# Side-chain substitutions at a nanobody–FliS interface

A protein surface that mixes aliphatic side chains with exposed backbone poses a double problem: a binder must cover the nonpolar groups while finding hydrogen-bond partners for the polar ones it buries. The site studied here, on the flagellar secretion chaperone FliS from Betaproteobacteria, presented such a mixture across its helices and adjoining loops.

Target sequence: MNMTAAIKAYSNVAIESKTHSSDPHKLILMLYQGALLSIASAKNQMMRNEIAAKGKSISQAIAIINEGLKASLDMKVGAPLVQNLSDLYDYMCQRLLVANMKNDTAILDEVSTLLIDLRGAWEGIRPIEARPQTNSPQQPAAKMPLVYGRM

Starting nanobody: EVQLVESGGGLVQPGGSLRLSCAASGRSIRHFYMAWYRQAPGKGRELVAGILTERLTDYADSVKGRFTISRDNAKNTLYLQMNSLRPEDTAVYYCVATGNLGFLIKGSGAPPIEYWGQGTLVTVSS

Residues were numbered sequentially along each chain, rather than by an antibody convention. All structures and outcomes reflected a computed view of the interface, not laboratory measurement. Each round altered the best nanobody so far, termed the baseline.

## CDR3 and the target loops

The first round combined Asn100→Val and Leu104→Phe. Asn100 had grazed FliS Ile125, while Leu104 had lain against target Leu81 and Trp122 and formed a backbone hydrogen bond with target Asp74. For this variant, predicted affinity fell sharply. No reliable pose emerged; the phenyl ring may have been too bulky, although neither substitution was tested alone.

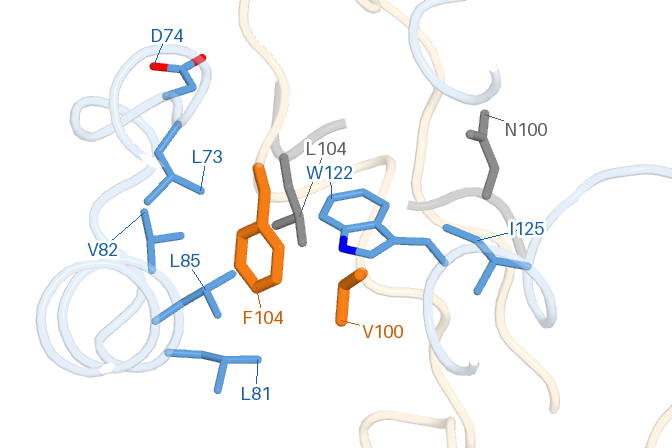
Leu104→Phe and Asn100→Val near FliS Asp74, Leu81, Trp122 and Ile125, with old side chains gray, new ones orange and target residues blue. Only one of the repeated predictions is pictured each time, with dashes for its possible hydrogen bonds; the text goes by what most predictions agree on, which may be fewer bonds.

Round 2 paired Gly99→Arg with Lys106→Arg. Gly99 had brushed FliS Ile125; Lys106 had hydrogen-bonded to the backbone of target Ala71 and Ser72 and lain along target Ser72, Leu73 and Asp74. The variant showed reduced predicted binding. Its placement was uncertain, and either arginine could have crowded its surroundings.

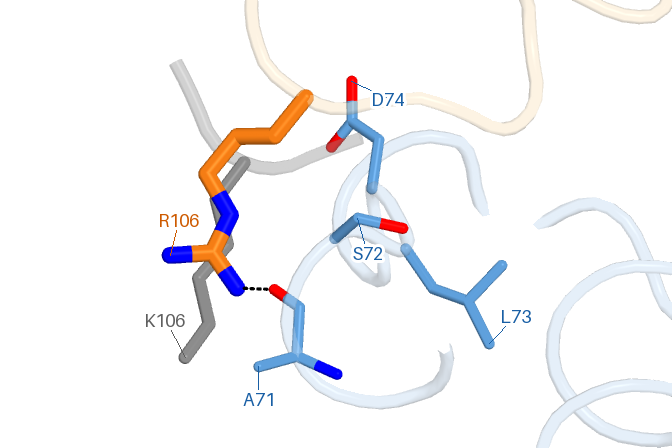
Lys106→Arg beside FliS Ala71, Ser72, Leu73 and Asp74.

## The helical face and its surroundings

Round 3 introduced Leu56→Tyr in CDR2, where leucine had rested on FliS Asn84, Leu85 and Leu88. With tyrosine present, modelled binding appeared greatly diminished. The complex was poorly defined, suggesting that a rigid, hydroxyl-bearing ring fitted this leucine-rich helix less well than an aliphatic chain.

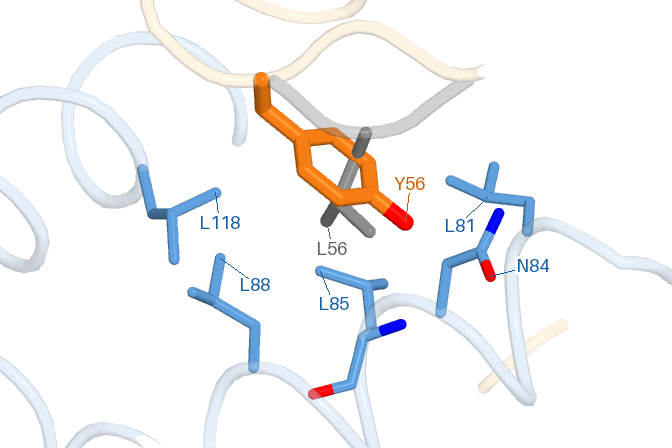
Leu56→Tyr among FliS Leu81, Asn84, Leu85 and Leu88.

Round 4 made Glu114→Phe, at a CDR3 position without persistent target contact. In this binder, the substitution strongly reduced predicted binding. No dependable pose remained, and the contacts did not explain the loss.

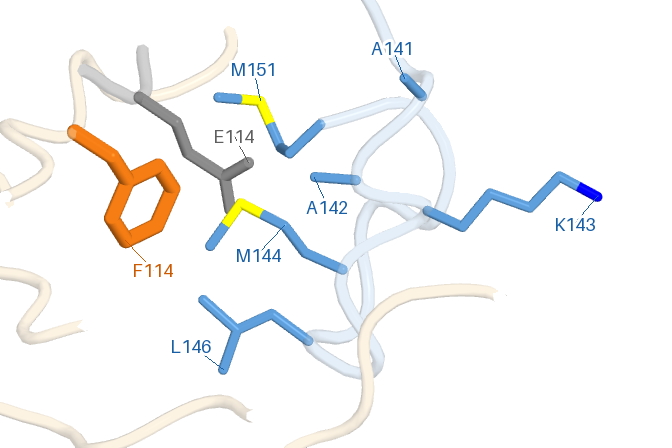
Glu114→Phe with FliS Lys143, Met144 and Leu146.

In round 5, Tyr33→Val removed a CDR1 ring that had leaned on FliS Leu81. The substitution markedly weakened the computed interaction. The binder could not be placed reliably, perhaps because valine was too short to cover that leucine. The starting design remained the baseline.

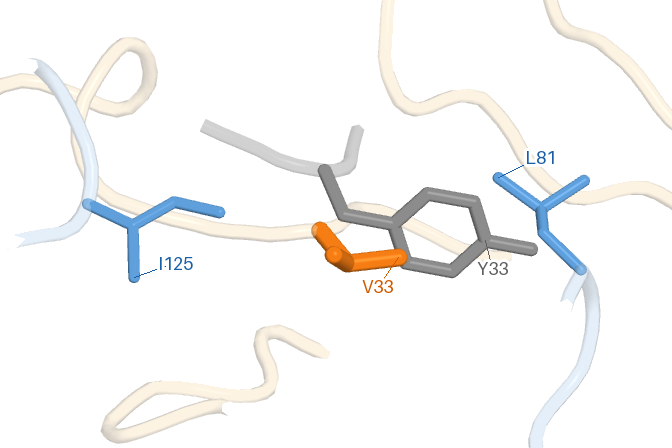
Tyr33→Val near FliS Leu81 and Ile125.

## The rim of the interface

Round 6 combined Thr98→Ile and Gly102→Val, neither original CDR3 residue having touched FliS consistently. This variant was predicted to bind more tightly and became the baseline. Val102 now met target His25, whereas Ile98 made no lasting contact. In the shifted pose, binder Arg27 and Phe32 reached target Ile125, which also formed a backbone hydrogen bond with binder Gly99. Binder His31 and Thr53 lost target Ala121 and Asp117, respectively. Added nonpolar contact or a stiffer loop may have helped, but neither substitution could be credited alone.

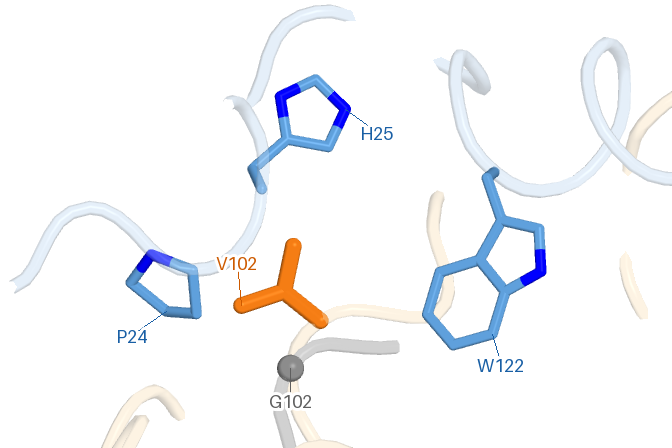
Gly102→Val beside FliS Pro24, His25 and Trp122.

Round 7 applied Arg30→Ser to a CDR1 residue that had only skimmed FliS Asp117. Predicted affinity fell steeply relative to the baseline. Serine made no stable contact, and the binder shifted, losing its recent interactions with target Ile125. Attraction between arginine and aspartate might have helped orient the loop.

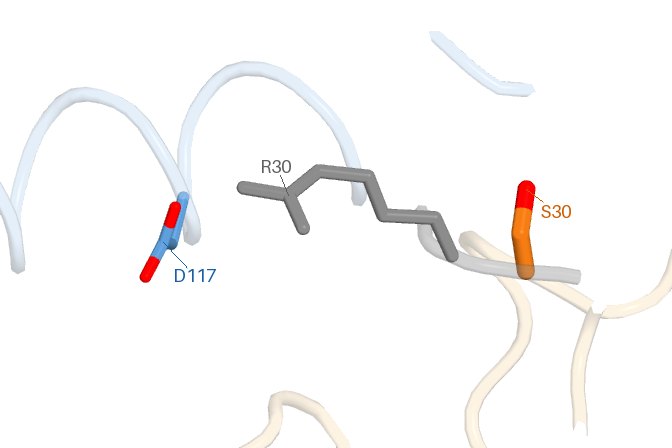
Arg30→Ser with FliS Asp117.

In round 8, Glu114→Asp shortened a side chain that now grazed FliS Pro132. The variant showed reduced binding in the prediction. Aspartate lacked a steady partner, and the same target Ile125 interactions disappeared, although binder His31 and Arg55 reached target Gly124 and Leu114, respectively. Negative charge alone was apparently insufficient here.

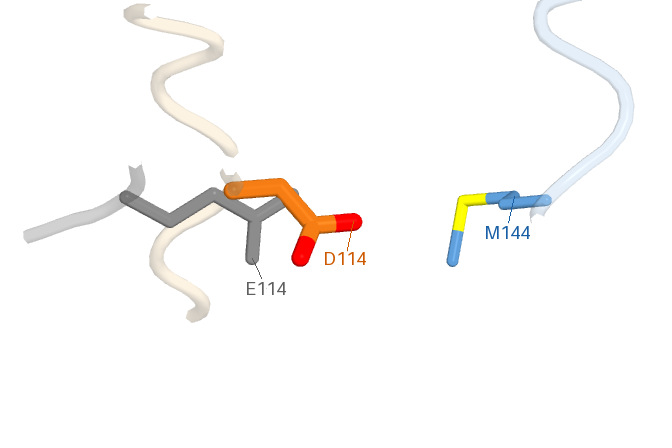
Glu114→Asp with FliS Met144.

## The central helices and flanking loops

Round 9 introduced Leu52→Asp in CDR2, where leucine had bridged FliS Leu81 and Ala121. In the presence of aspartate, computed binding appeared severely diminished. No convincing pose was found, plausibly because burying a carboxylate against nonpolar groups strips away its water without compensation.

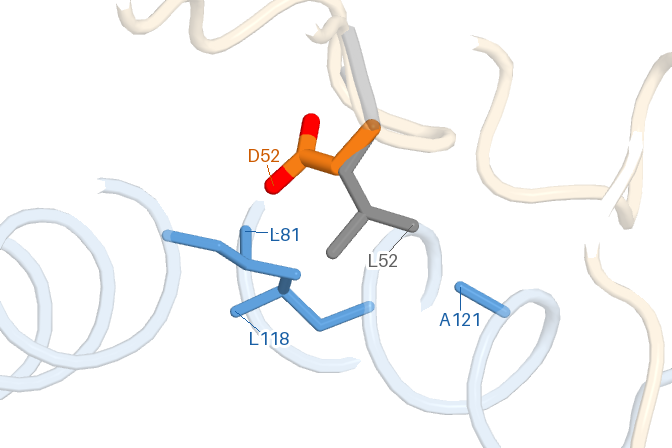
Leu52→Asp, overlaid on the earlier pose, with FliS Leu81, Leu118 and Ala121.

Round 10 joined Thr57→Tyr to Lys106→Met. The Thr57 backbone had hydrogen-bonded to FliS Asn84, and Lys106 had held the target stretch from Ala71 to Asp74. Together, the substitutions greatly reduced predicted binding, leaving the pose unresolved. Methionine approaches lysine in length but lacks its hydrogen-bonding amine, a possible cause that could not be separated from the tyrosine's effect.

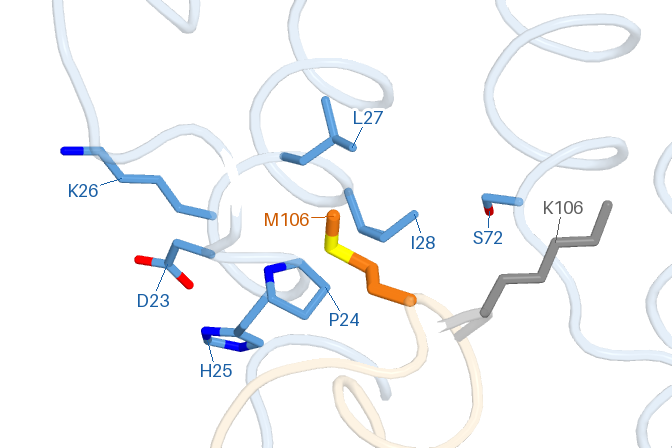
Lys106→Met, overlaid on the earlier pose, with FliS Pro24, His25, Ile28 and Ser72.

Round 11 combined Leu56→Val, facing FliS Asn84, Leu85 and Leu88, with Lys106→His, beside target Ala71 to Asp74. The pair substantially weakened the modelled interaction. No trustworthy arrangement emerged, and either shorter side chain might have failed to reach its partners.

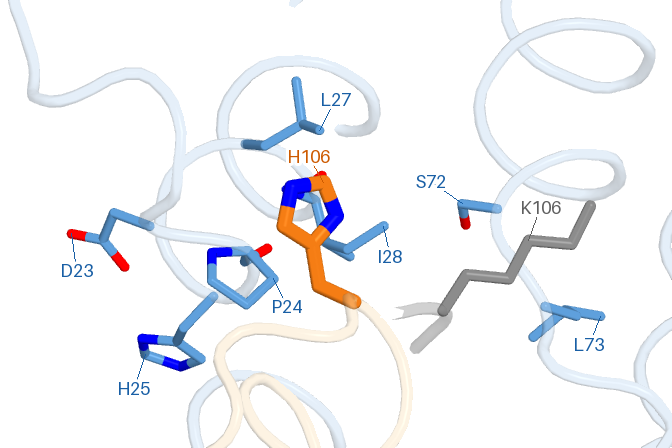
Lys106→His, overlaid on the earlier pose, with FliS His25, Ile28, Ser72 and Leu73.

Round 12 made Tyr33→Ile and Leu101→Ile; the tyrosine had contacted FliS Leu81, and the leucine target Ala121 and Trp122. This variant was expected to bind far more loosely and had no settled pose. Both replacements were hydrophobic, so shape probably mattered. Loss of the ring, as in round 5, could have sufficed.

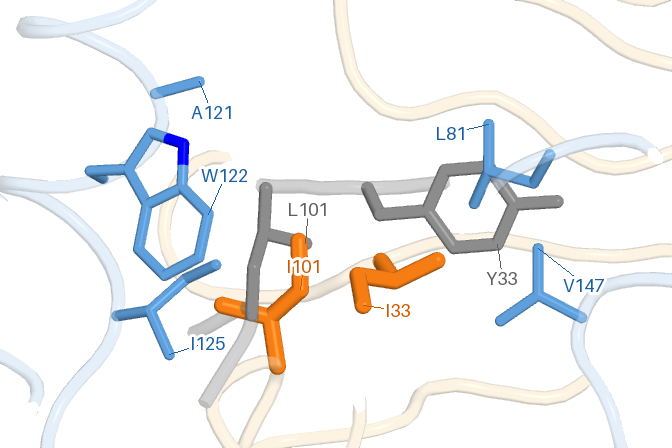
Leu101→Ile and Tyr33→Ile near FliS Leu81, Ala121 and Trp122.

In round 13, Lys106→Thr alone replaced the residue lying along FliS Ala71 to Asp74. For this variant, predicted affinity dropped sharply, and the pose became indeterminate. Short, branched threonine presumably could reproduce neither lysine's extended packing nor its reach to the target backbone.

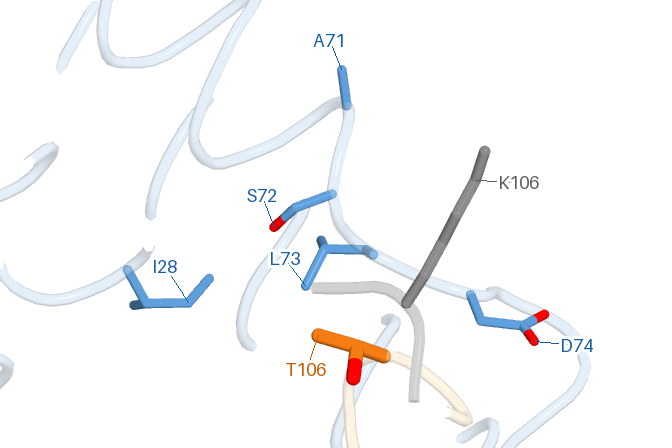
Lys106→Thr beside FliS Ala71, Ser72, Leu73 and Asp74.

Round 14 paired His31→Gln with Ile113→Tyr. His31 had touched FliS Gly120, and Ile113 had covered target Pro127 and Ala130. The variant showed much poorer predicted binding. Without a reliable pose, the cause remained unclear, and the round 6 design stayed the baseline.

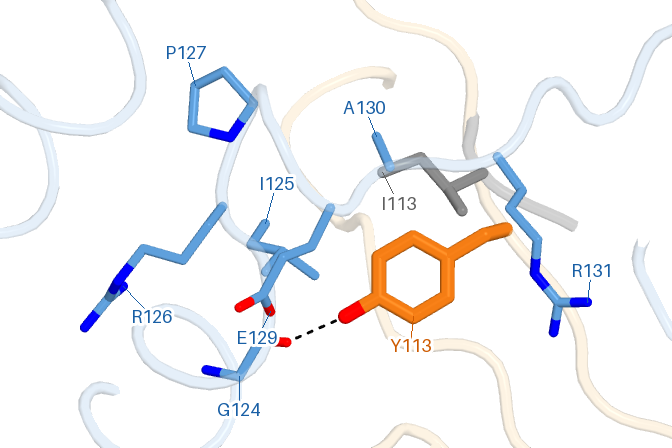
Ile113→Tyr near FliS Ile125, Pro127 and Ala130.

Round 15 introduced Thr53→Ile and Asp58→Asn in CDR2. Thr53 had scarcely reached FliS Asp117 and Leu118, while Asp58 had rested on target Pro80. With both present, modelled binding appeared enhanced, and both were carried forward. Ile53 packed against target Asp117 and Leu118, Asn58 retained target Pro80, and binder Arg55 gained target Leu114. Isoleucine may have filled a gap, or a neutral amide may have been easier to bury than a carboxylate.

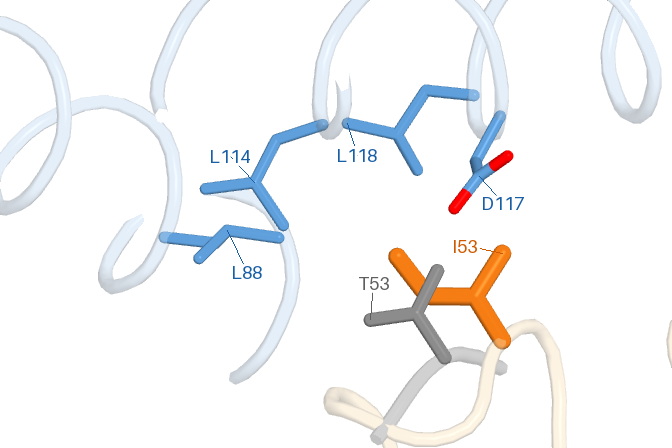
Thr53→Ile among FliS Leu88, Leu114, Asp117 and Leu118.

Round 16 combined Leu56→Phe and Leu104→Ile. Leu56 had contacted FliS Asn84, Leu85 and Leu88, and the Leu104 side chain target Val77, Leu81 and Val82. In this binder, the pair heavily reduced predicted binding. Phe56 added target Leu81, while Ile104 kept its backbone bond to target Asp74 but lay against target Leu73, Val82 and Trp122. Despite gains elsewhere, the shifted pose separated binder Leu52 from target Leu81 and binder Arg55 from target Leu114, and broke binder Gly99's bond to target Ile125. Either altered shape may have displaced its neighbours.

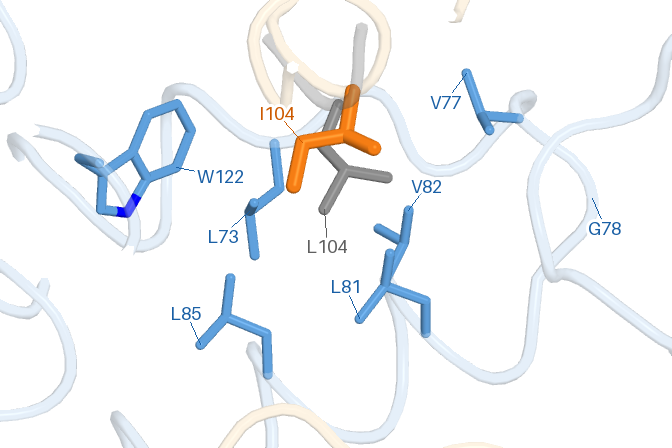
Leu104→Ile among FliS Leu73, Val77, Leu81, Val82 and Trp122.

## CDR3 and the C-terminal region of FliS

Round 17 made Pro111→Lys, where proline had no sustained target contact. The substitution strengthened the predicted interaction and entered the baseline. Lysine likewise found no steady partner, but the pose moved. Binder His31 exchanged contact with target Gly120 for a hydrogen bond to the target Gly124 backbone, binder Thr57 bonded to target Asn84, and binder Leu101 reached target Ile125. Binder Arg55 and Gly99 lost target Tyr91 and Ile125, respectively. The benefit was probably indirect, perhaps through release of proline's backbone constraint.

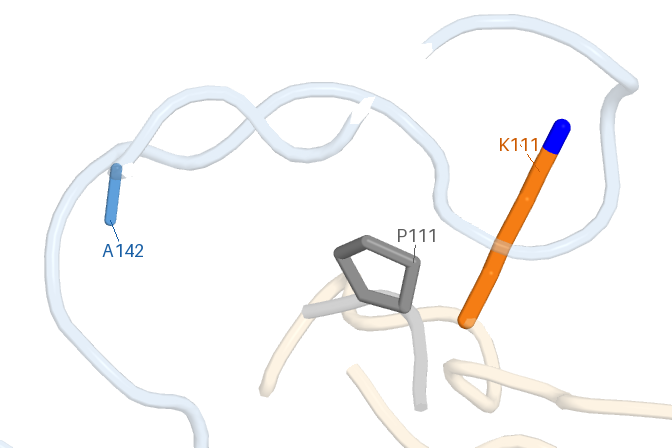
Pro111→Lys with FliS Ala142.

Round 18 paired Arg55→Gln with Asn100→Tyr. Arg55 had lain against FliS Leu114, and Asn100 had brushed target Ile125 and Pro127. This variant was predicted to bind more loosely and was not retained. Gln55 kept its contact, and Tyr100 spread across target Ile125, Arg126 and Pro127. However, binder Arg27 lost target Ile128, binder Thr57 lost its bond to target Asn84, and binder His31 switched from target Gly124 to Gly120. That rearrangement may have outweighed the added packing.

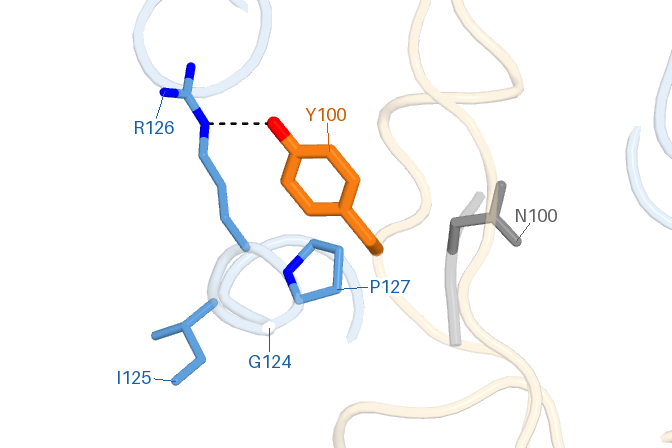
Asn100→Tyr beside FliS Ile125, Arg126 and Pro127.

## The interface as a whole

The best design came from round 17 and carried Thr53→Ile, Asp58→Asn, Thr98→Ile, Gly102→Val and Pro111→Lys. Its interface was confidently modelled, and its predicted binding was far better than at the start.

Final sequence: EVQLVESGGGLVQPGGSLRLSCAASGRSIRHFYMAWYRQAPGKGRELVAGILIERLTNYADSVKGRFTISRDNAKNTLYLQMNSLRPEDTAVYYCVAIGNLVFLIKGSGAKPIEYWGQGTLVTVSS

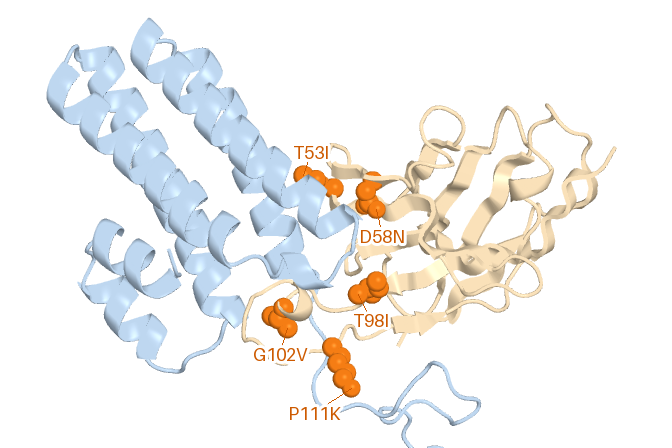
The final complex, with FliS pale blue, the nanobody pale orange and side chains differing from the start as orange spheres.

The predictions favored a closely fitted, largely aliphatic surface. Binder Leu52 and Leu56, with the ring of binder Tyr33, covered the target helix from Leu81 to Leu88. Binder Leu101, Leu104 and Ile105 together covered target Ile28, Val82, Trp122 and Ile125. Polar anchoring came from binder Lys106 at target Ala71 and Ser72, binder His31 at target Gly124, and the backbones of binder Leu104 and Thr57 at target Asp74 and Asn84. Branched nonpolar residues at binder positions 53 and 102 accompanied gains, although each arrived with a second substitution, and lysine was preferred to proline at 111.

On the binder, the predictions disfavored a carboxylate at 52, loss of the ring at 33, and every variant that replaced Leu56, Leu104 or Lys106, though most of those carried another substitution. They also favored keeping binder Arg30 and Glu114 despite their marginal contacts. The gains came from variants that altered lightly engaged positions and left the hydrophobic centre intact.